The target is a DUF1353 domain-containing protein: MIYYKKTNIFKYKLEEDYWIYLPEKFFSHYINSEYIKLHKTRLYVLKGYRWDGPSGPTLDTISFMRGSLIHDVLYQLIREKKLNLTLRREADKLLRKHCREDGMSWVSAYLVYKAVRIFGAKAVDPEGHIAIRRAP

The starting binder is a nanobody (VHH), numbered sequentially along its chain: DVQLVESGGGLVQPGGSLRLSCAASGDTSNLVVMGWYRQAPGKQRELVATIVGATTTFYADSVKGRFTISRDNAKNTVYLQMNSLRPEDTAVYYCNAWKFLGVSRFDFYWGQGTLVTVSS

Predicted starting complex, target first:
Amino acid sequence: MIYYKKTNIFKYKLEEDYWIYLPEKFFSHYINSEYIKLHKTRLYVLKGYRWDGPSGPTLDTISFMRGSLIHDVLYQLIREKKLNLTLRREADKLLRKHCREDGMSWVSAYLVYKAVRIFGAKAVDPEGHIAIRRAP
Amino acid sequence: DVQLVESGGGLVQPGGSLRLSCAASGDTSNLVVMGWYRQAPGKQRELVATIVGATTTFYADSVKGRFTISRDNAKNTVYLQMNSLRPEDTAVYYCNAWKFLGVSRFDFYWGQGTLVTVSS
Repeated sequence: MIYYKKTNIFKYKLEEDYWIYLPEKFFSHYINSEYIKLHKTRLYVLKGYRWDGPSGPTLDTISFMRGSLIHDVLYQLIREKKLNLTLRREADKLLRKHCREDGMSWVSAYLVYKAVRIFGAKAVDPEGHIAIRRAP
Repeated sequence: DVQLVESGGGLVQPGGSLRLSCAASGDTSNLVVMGWYRQAPGKQRELVATIVGATTTFYADSVKGRFTISRDNAKNTVYLQMNSLRPEDTAVYYCNAWKFLGVSRFDFYWGQGTLVTVSS
């Protein structure tokens, strides 16, 4: 269960720490970033982490919440060069899996996956995407 | 803010064809998914066809082989070519677009709809 609040700068802020086991391909030595810890396959996201996840009033928004949180975290670690760039594909597959588990239709989850595969490469670029996410 | 305007709906006999257009205006950068949904009276809105980027398409089983989605990025327009129309294709057809804002962030936009009536 993810506890979160909608905010002005990013759409969401994590209200309680959250952790999850990742697939084996994400096995890592200890990684630490602001609000993020990853050791072996245990990913820990601290209270206060902010992300821009889904918008809209549908059940697809609810089914997208966990997936978007974890996907944002993994993309941040890739952007910071703390995870290998080749893990972007695995992060995108994990997004699809999480959305499906959380009730998203298979079609919507497939479209989300295809969209991030085709257009998500810029989001892991260290030089390009942090400014957009931190407006104003 | 993106506005979507559908056109091309109308009355057609079974077996006929129509071509729907959806023009996007406003801040149309990063419209990464566009598509068509439909809603018949008394039914839930259902997916008809989508296109991701310029070339990756998906079709509902009920329209596969009869409908073709395509996109002109220079005009910010998506098309639905509807062939071999059947009375059960009668519905209001809605254009949908996903704006990709980075990472897992999407904003979703809908048009007001265009009526397609297939009647003998």

The site has a largely hydrophobic helical face, running from target W106 to A123, beside a more polar patch at S68, H71 and D72 and a strand and loop spanning D52 to L59. The binder's CDR1, CDR2 and framework lie against the helical face, while CDR3 reaches across all three areas. Every structure and binding outcome here comes from computation, and nothing has been measured. Each mutant is compared with the template, meaning the best design up to that point.

The V33I+F58L mutant is modelled as a stronger binder than the starting design. In CDR1, V33 only grazes target A115, whereas the longer I33 packs against L111. In CDR2, leucine keeps the old phenylalanine's contact with target W106 and trades V107 for Y110. A better hydrophobic fit is a plausible reason, though the substitutions can't be separated. Both go into the template.

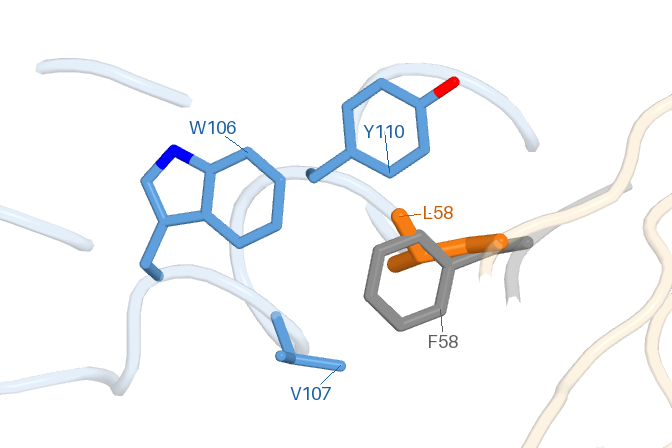
F58L beside target W106, V107 and Y110, with the old side chain in gray, the new one in orange and target residues in blue. Dashes in these pictures mark polar contacts in a single prediction; a bond that most other predictions lack is treated as absent in the text.

Introduced into that template, L58P+L101P+G102H+D107P produces a large loss in predicted binding. L58 had packed on target W106 and Y110, and D107 had hydrogen-bonded to S55, while the other two CDR3 residues had no stable contact. The mutant can't be placed reliably on the target, perhaps because three prolines restrict its backbone too much.

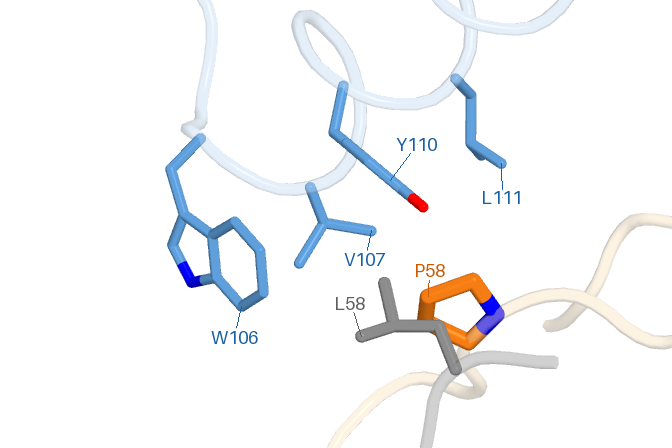
L58P with target W106, V107, Y110 and L111.

For V32I+G102I+S104E+F108K, computed affinity is about level. The binder shifts, I32 adds target A115 to its F119 contact, and I102 reaches D52. K108 trades packing on the target's S55 to L59 loop for a salt bridge to D60. E104 keeps serine's hydrogen bond to target H71 but puts a negative charge next to D72. Gains and costs may cancel, and the template stays.

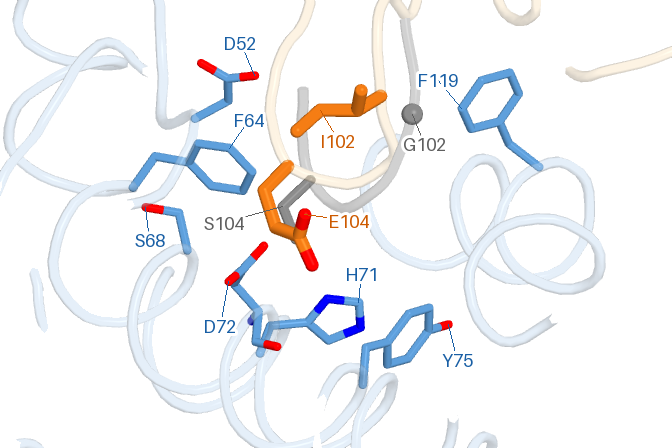
S104E and G102I among target D52, S68, H71 and D72.

When you put in R105W+D107S, predicted affinity falls. Tryptophan still packs on target D52 but can't form arginine's salt bridge, and S107 loses aspartate's hydrogen bond to target S55. The extra bulk seems to offer little in return.

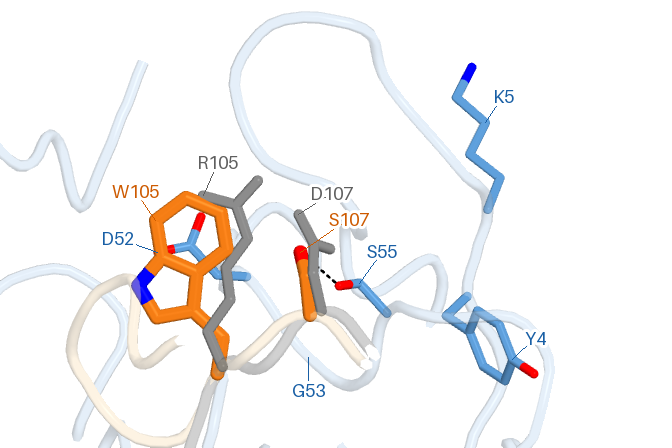
R105W and D107S near target D52, G53 and S55.

Introducing R105A+D107E increases the computed affinity. The same salt bridge and hydrogen bond disappear, so neither is essential. A105 sits against target D52 and G53, while E107 only brushes I9, F10 and S55. Nearby, binder F106 now pairs backbone to backbone with target S55, L101 reaches F10, and S104 switches its hydrogen bond from H71 to D72. A small residue at 105 may let CDR3 settle better. Both substitutions are carried forward.

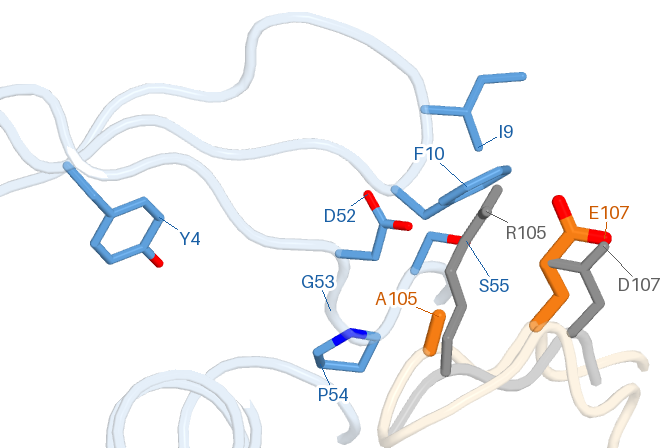
R105A and D107E near target F10, D52, G53 and S55.

The binder bearing V103M+S104L is expected to engage the target less tightly than the new template. Methionine gives up valine's contact with target D72 and reaches V116 and G120. Leucine packs on target F64, S68 and H71 but loses serine's hydrogen bonds to D72 and the S68 backbone, which may leave those polar groups short of partners.

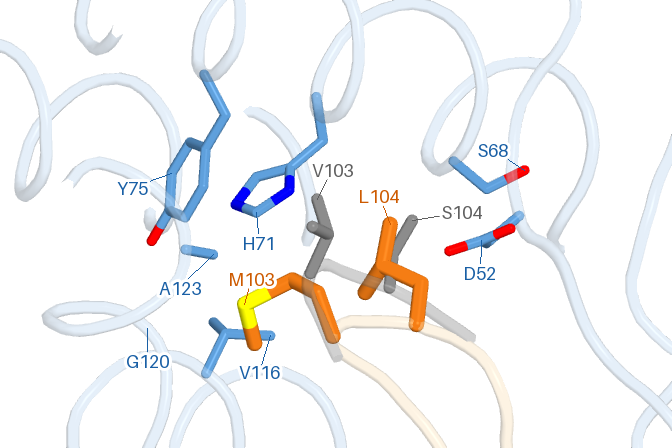
S104L and V103M among target S68, H71, Y75 and V116.

W98V+A105T comes out of the modelling as a much weaker binder. At the base of CDR3, W98 covers target S108, L111 and V112, while valine makes no lasting contact. T105 gains a hydrogen bond to the target's D52 backbone. Losing the large ring is the likelier cause, although threonine may contribute.

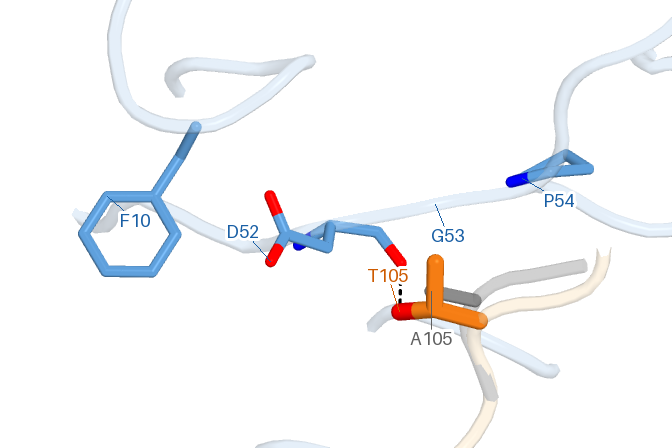
A105T beside target F10, D52, G53 and P54.

In the template, G53K+F106L produces a large loss in computed binding. L106 keeps the backbone bond to target S55 and the contact with F64, but loses phenylalanine's reach to A115 and V116, which suggests an underfilled hydrophobic pocket. In CDR2, G53 lightly touches target F119, and lysine finds no consistent partner.

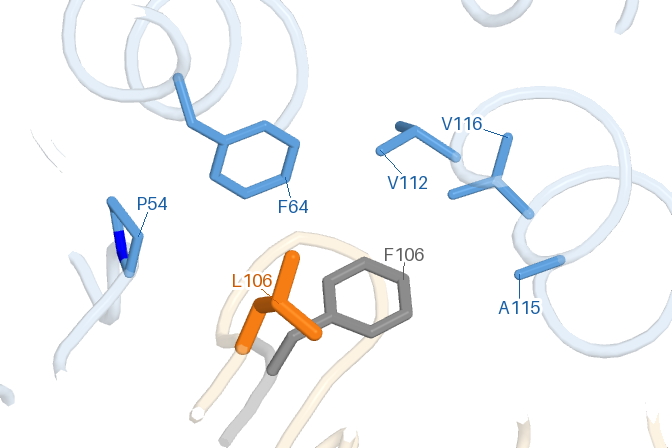
F106L among target F64, V112, A115 and V116.

With S29F+F100Y+S104T+F108Q, the affinity prediction goes up. Y100 extends the phenylalanine's contact with target F119 to V116 and G120. T104 hydrogen-bonds to target S68 and D72, as serine does, and with its extra methyl also packs on F64, H71 and L95. Q108 replaces packing on target D60 and F64, and a backbone bond to S55, with hydrogen bonds to T58 and packing on L59. Neither residue at CDR1 position 29 holds a contact. The credit can't be divided, and all four join the template.

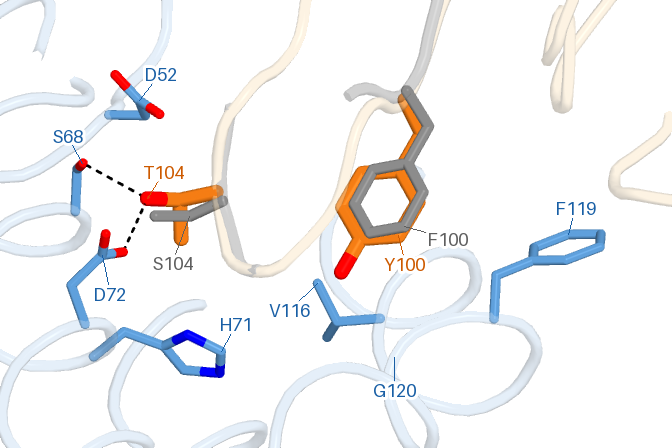
S104T and F100Y with target S68, H71, D72, V116, F119 and G120.

When you add T104N+F106Y, modelled affinity drops. Asparagine hydrogen-bonds to target H71 and D72 but loses threonine's packing on H71 and L95. Tyrosine picks up target L59 and lets go of V112 and V116, possibly because its hydroxyl suits that nonpolar pocket poorly.

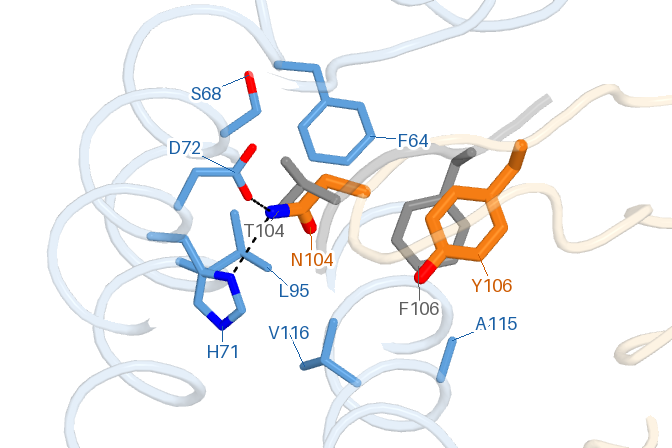
T104N and F106Y among target F64, H71, D72, L95 and V116.

Introducing L101M+T104R+F106M+Q108A sharply decreases predicted affinity, even though R104 forms a salt bridge with target D72 and several hydrogen bonds, and M101 gains packing on F10. Position 104 no longer touches target L95, M106 loses A115 and V116, and A108 loses L59 and the bond to the T58 backbone. The new interactions apparently don't make up for the lost fit.

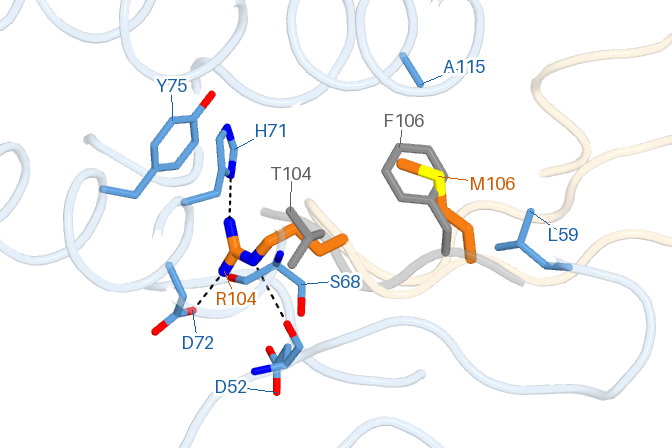
T104R and F106M among target D52, S68, H71, D72 and A115.

The binder bearing L58R+Y100F+A105G+Y109L is predicted to hold the target far less tightly. R58 still packs on target W106 and Y110 but brings a charge to an aromatic patch. F100 keeps target F119 and trades V116 and G120 for A115. Positions 105 and 109 have only glancing contacts to begin with, though glycine could loosen CDR3. No single cause stands out.

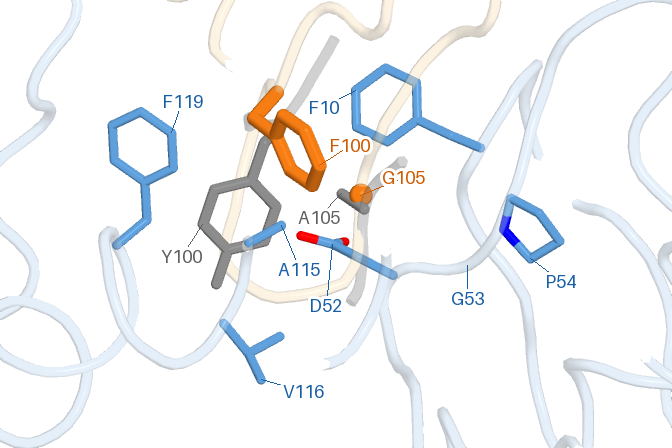
Y100F and A105G with target D52, G53, A115, V116 and F119.

I33V+A54D+Y100F+E107D looks like a weaker binder in the model. V33 still meets target L111, CDR2 position 54 stays out of contact, and 107 remains peripheral. Once again, phenylalanine at 100 lacks tyrosine's contacts with target V116 and G120. Binder T104 also loses its hydrogen bond to target S68, and F106 its backbone pairing with S55, so the cost may be spread along CDR3.

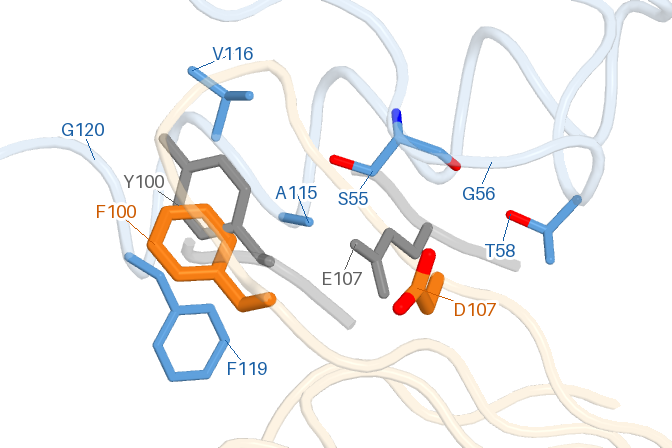
Y100F and E107D with target S55, T58, V116, F119 and G120.

Placed in the template, T56I+T104V brings a large loss in expected binding. CDR2 position 56 skims target Y110, K114 and I118 either way. Valine is nearly threonine's shape but has no hydroxyl, and both hydrogen bonds, to target S68 and D72, vanish along with the L95 contact. Binder Q108 also loses its bonds to target T58. This points to the hydroxyl at 104 mattering, though I56 isn't ruled out.

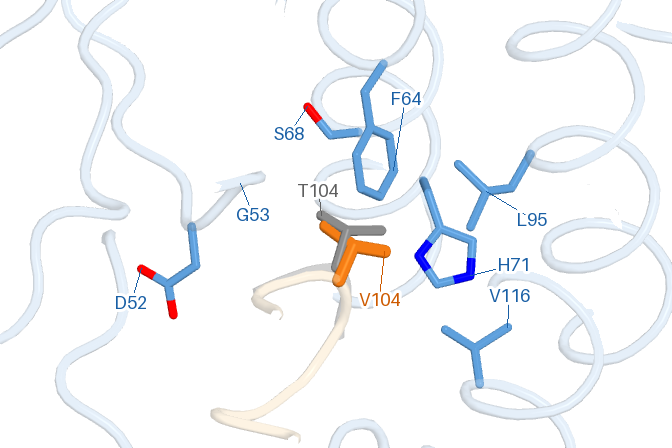
T104V among target F64, S68, H71 and L95.

For G53W+Q108V, computed affinity is well down. W53 packs on target F119, which glycine only grazes, but binder V52 loses target K114 and Y100 loses V116. V108 keeps its own backbone bond to target T58 and its L59 contact, but loses glutamine's bond to the T58 backbone. Both mutants that replace G53 fare badly, so CDR2 may need glycine there, but each also alters CDR3.

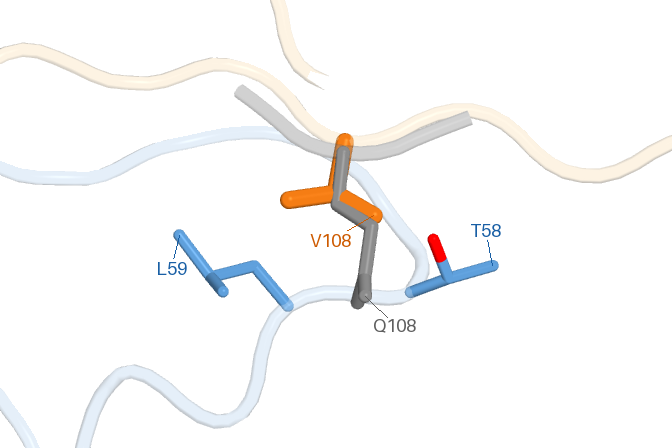
Q108V beside target T58 and L59.

When you put in I33P+E107I, predicted affinity falls steeply. The direct contacts explain little: P33 still packs on target L111, and 107 goes from brushing K11 and S55 to brushing S55 alone. Proline may distort the backbone that supports neighbouring loops, since binder V52 loses target K114 and Y100 loses V116 and G120.

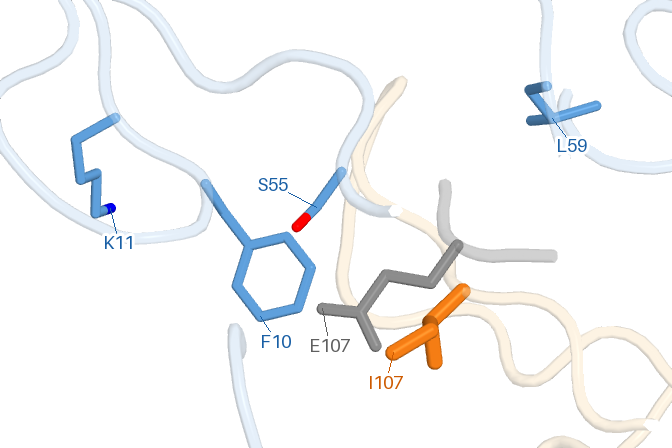
E107I near target F10, K11, S55 and L59.

Introducing A105S+Q108E lowers the modelled affinity. Serine, like alanine, only skims target D52 and G53. Glutamate has glutamine's size but can't donate a side-chain hydrogen bond to a backbone carbonyl, which may be why both bonds to target T58 and the packing on L59 are lost. Binder T104 also drops its bond to target S68.

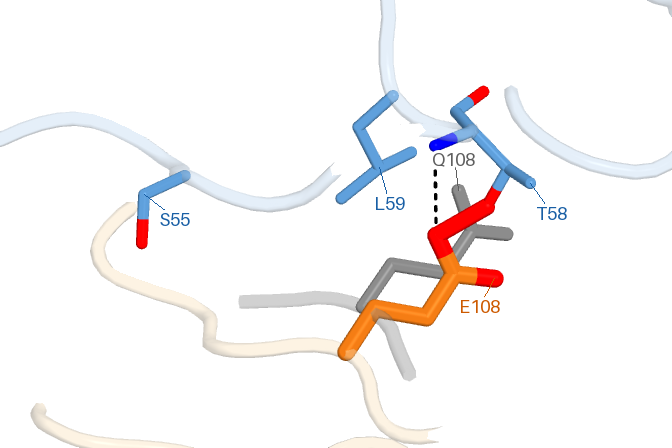
Q108E beside target S55, T58 and L59.

The binder bearing Y100I+T104Q is computed to engage the target much less tightly. Isoleucine merely brushes target A115, giving up tyrosine's contacts with V116, F119 and G120. Glutamine packs on target F64, S68 and D72 but makes neither of threonine's hydrogen bonds and misses H71 and L95. Either loss could account for the drop.

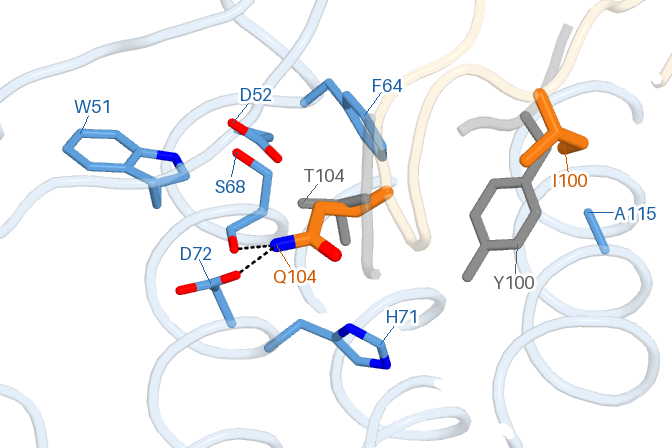
T104Q and Y100I among target F64, S68, H71, D72 and A115.

The best design overall therefore carries S29F+V33I+F58L+F100Y+S104T+R105A+D107E+F108Q. It has a confidently modelled interface and is predicted to bind far better than the starting nanobody.

Its sequence is: DVQLVESGGGLVQPGGSLRLSCAASGDTFNLVIMGWYRQAPGKQRELVATIVGATTTLYADSVKGRFTISRDNAKNTVYLQMNSLRPEDTAVYYCNAWKYLGVTAFEQYWGQGTLVTVSS

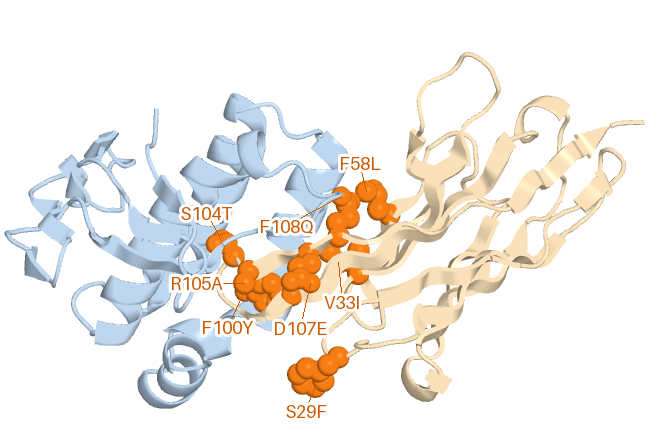
The final complex, with the target in pale blue, the binder in pale orange and side chains that differ from the start as orange spheres.

For this target, the predictions favor hydrophobic coverage of the helical face plus a few well-placed hydrogen bonds, with the caveat that every mutant changes several residues. CDR3 carries most of the interface through large aromatics: W98 against target L59, S108 and V112, Y100 against V116, F119 and G120, and F106 against F64, V112, A115 and V116. Binder V32, I33, L47, V52 and L58 add aliphatic packing along the same face, and V103 meets target Y75 and A123.

At binder 104, the favored side chain is small and carries a hydroxyl, with threonine both bonding to target S68 and D72 and packing toward L95. Alanine suits binder 105, and a neutral glutamine at 108 ties CDR3 to target T58, next to the backbone pairing of binder F106 with target S55. The predictions argue against shrinking the three aromatics, removing the hydroxyl at 104, replacing binder G53 with something bulky or inserting prolines at the interface. They also give little reason to chase salt bridges, since the best design has none with the target.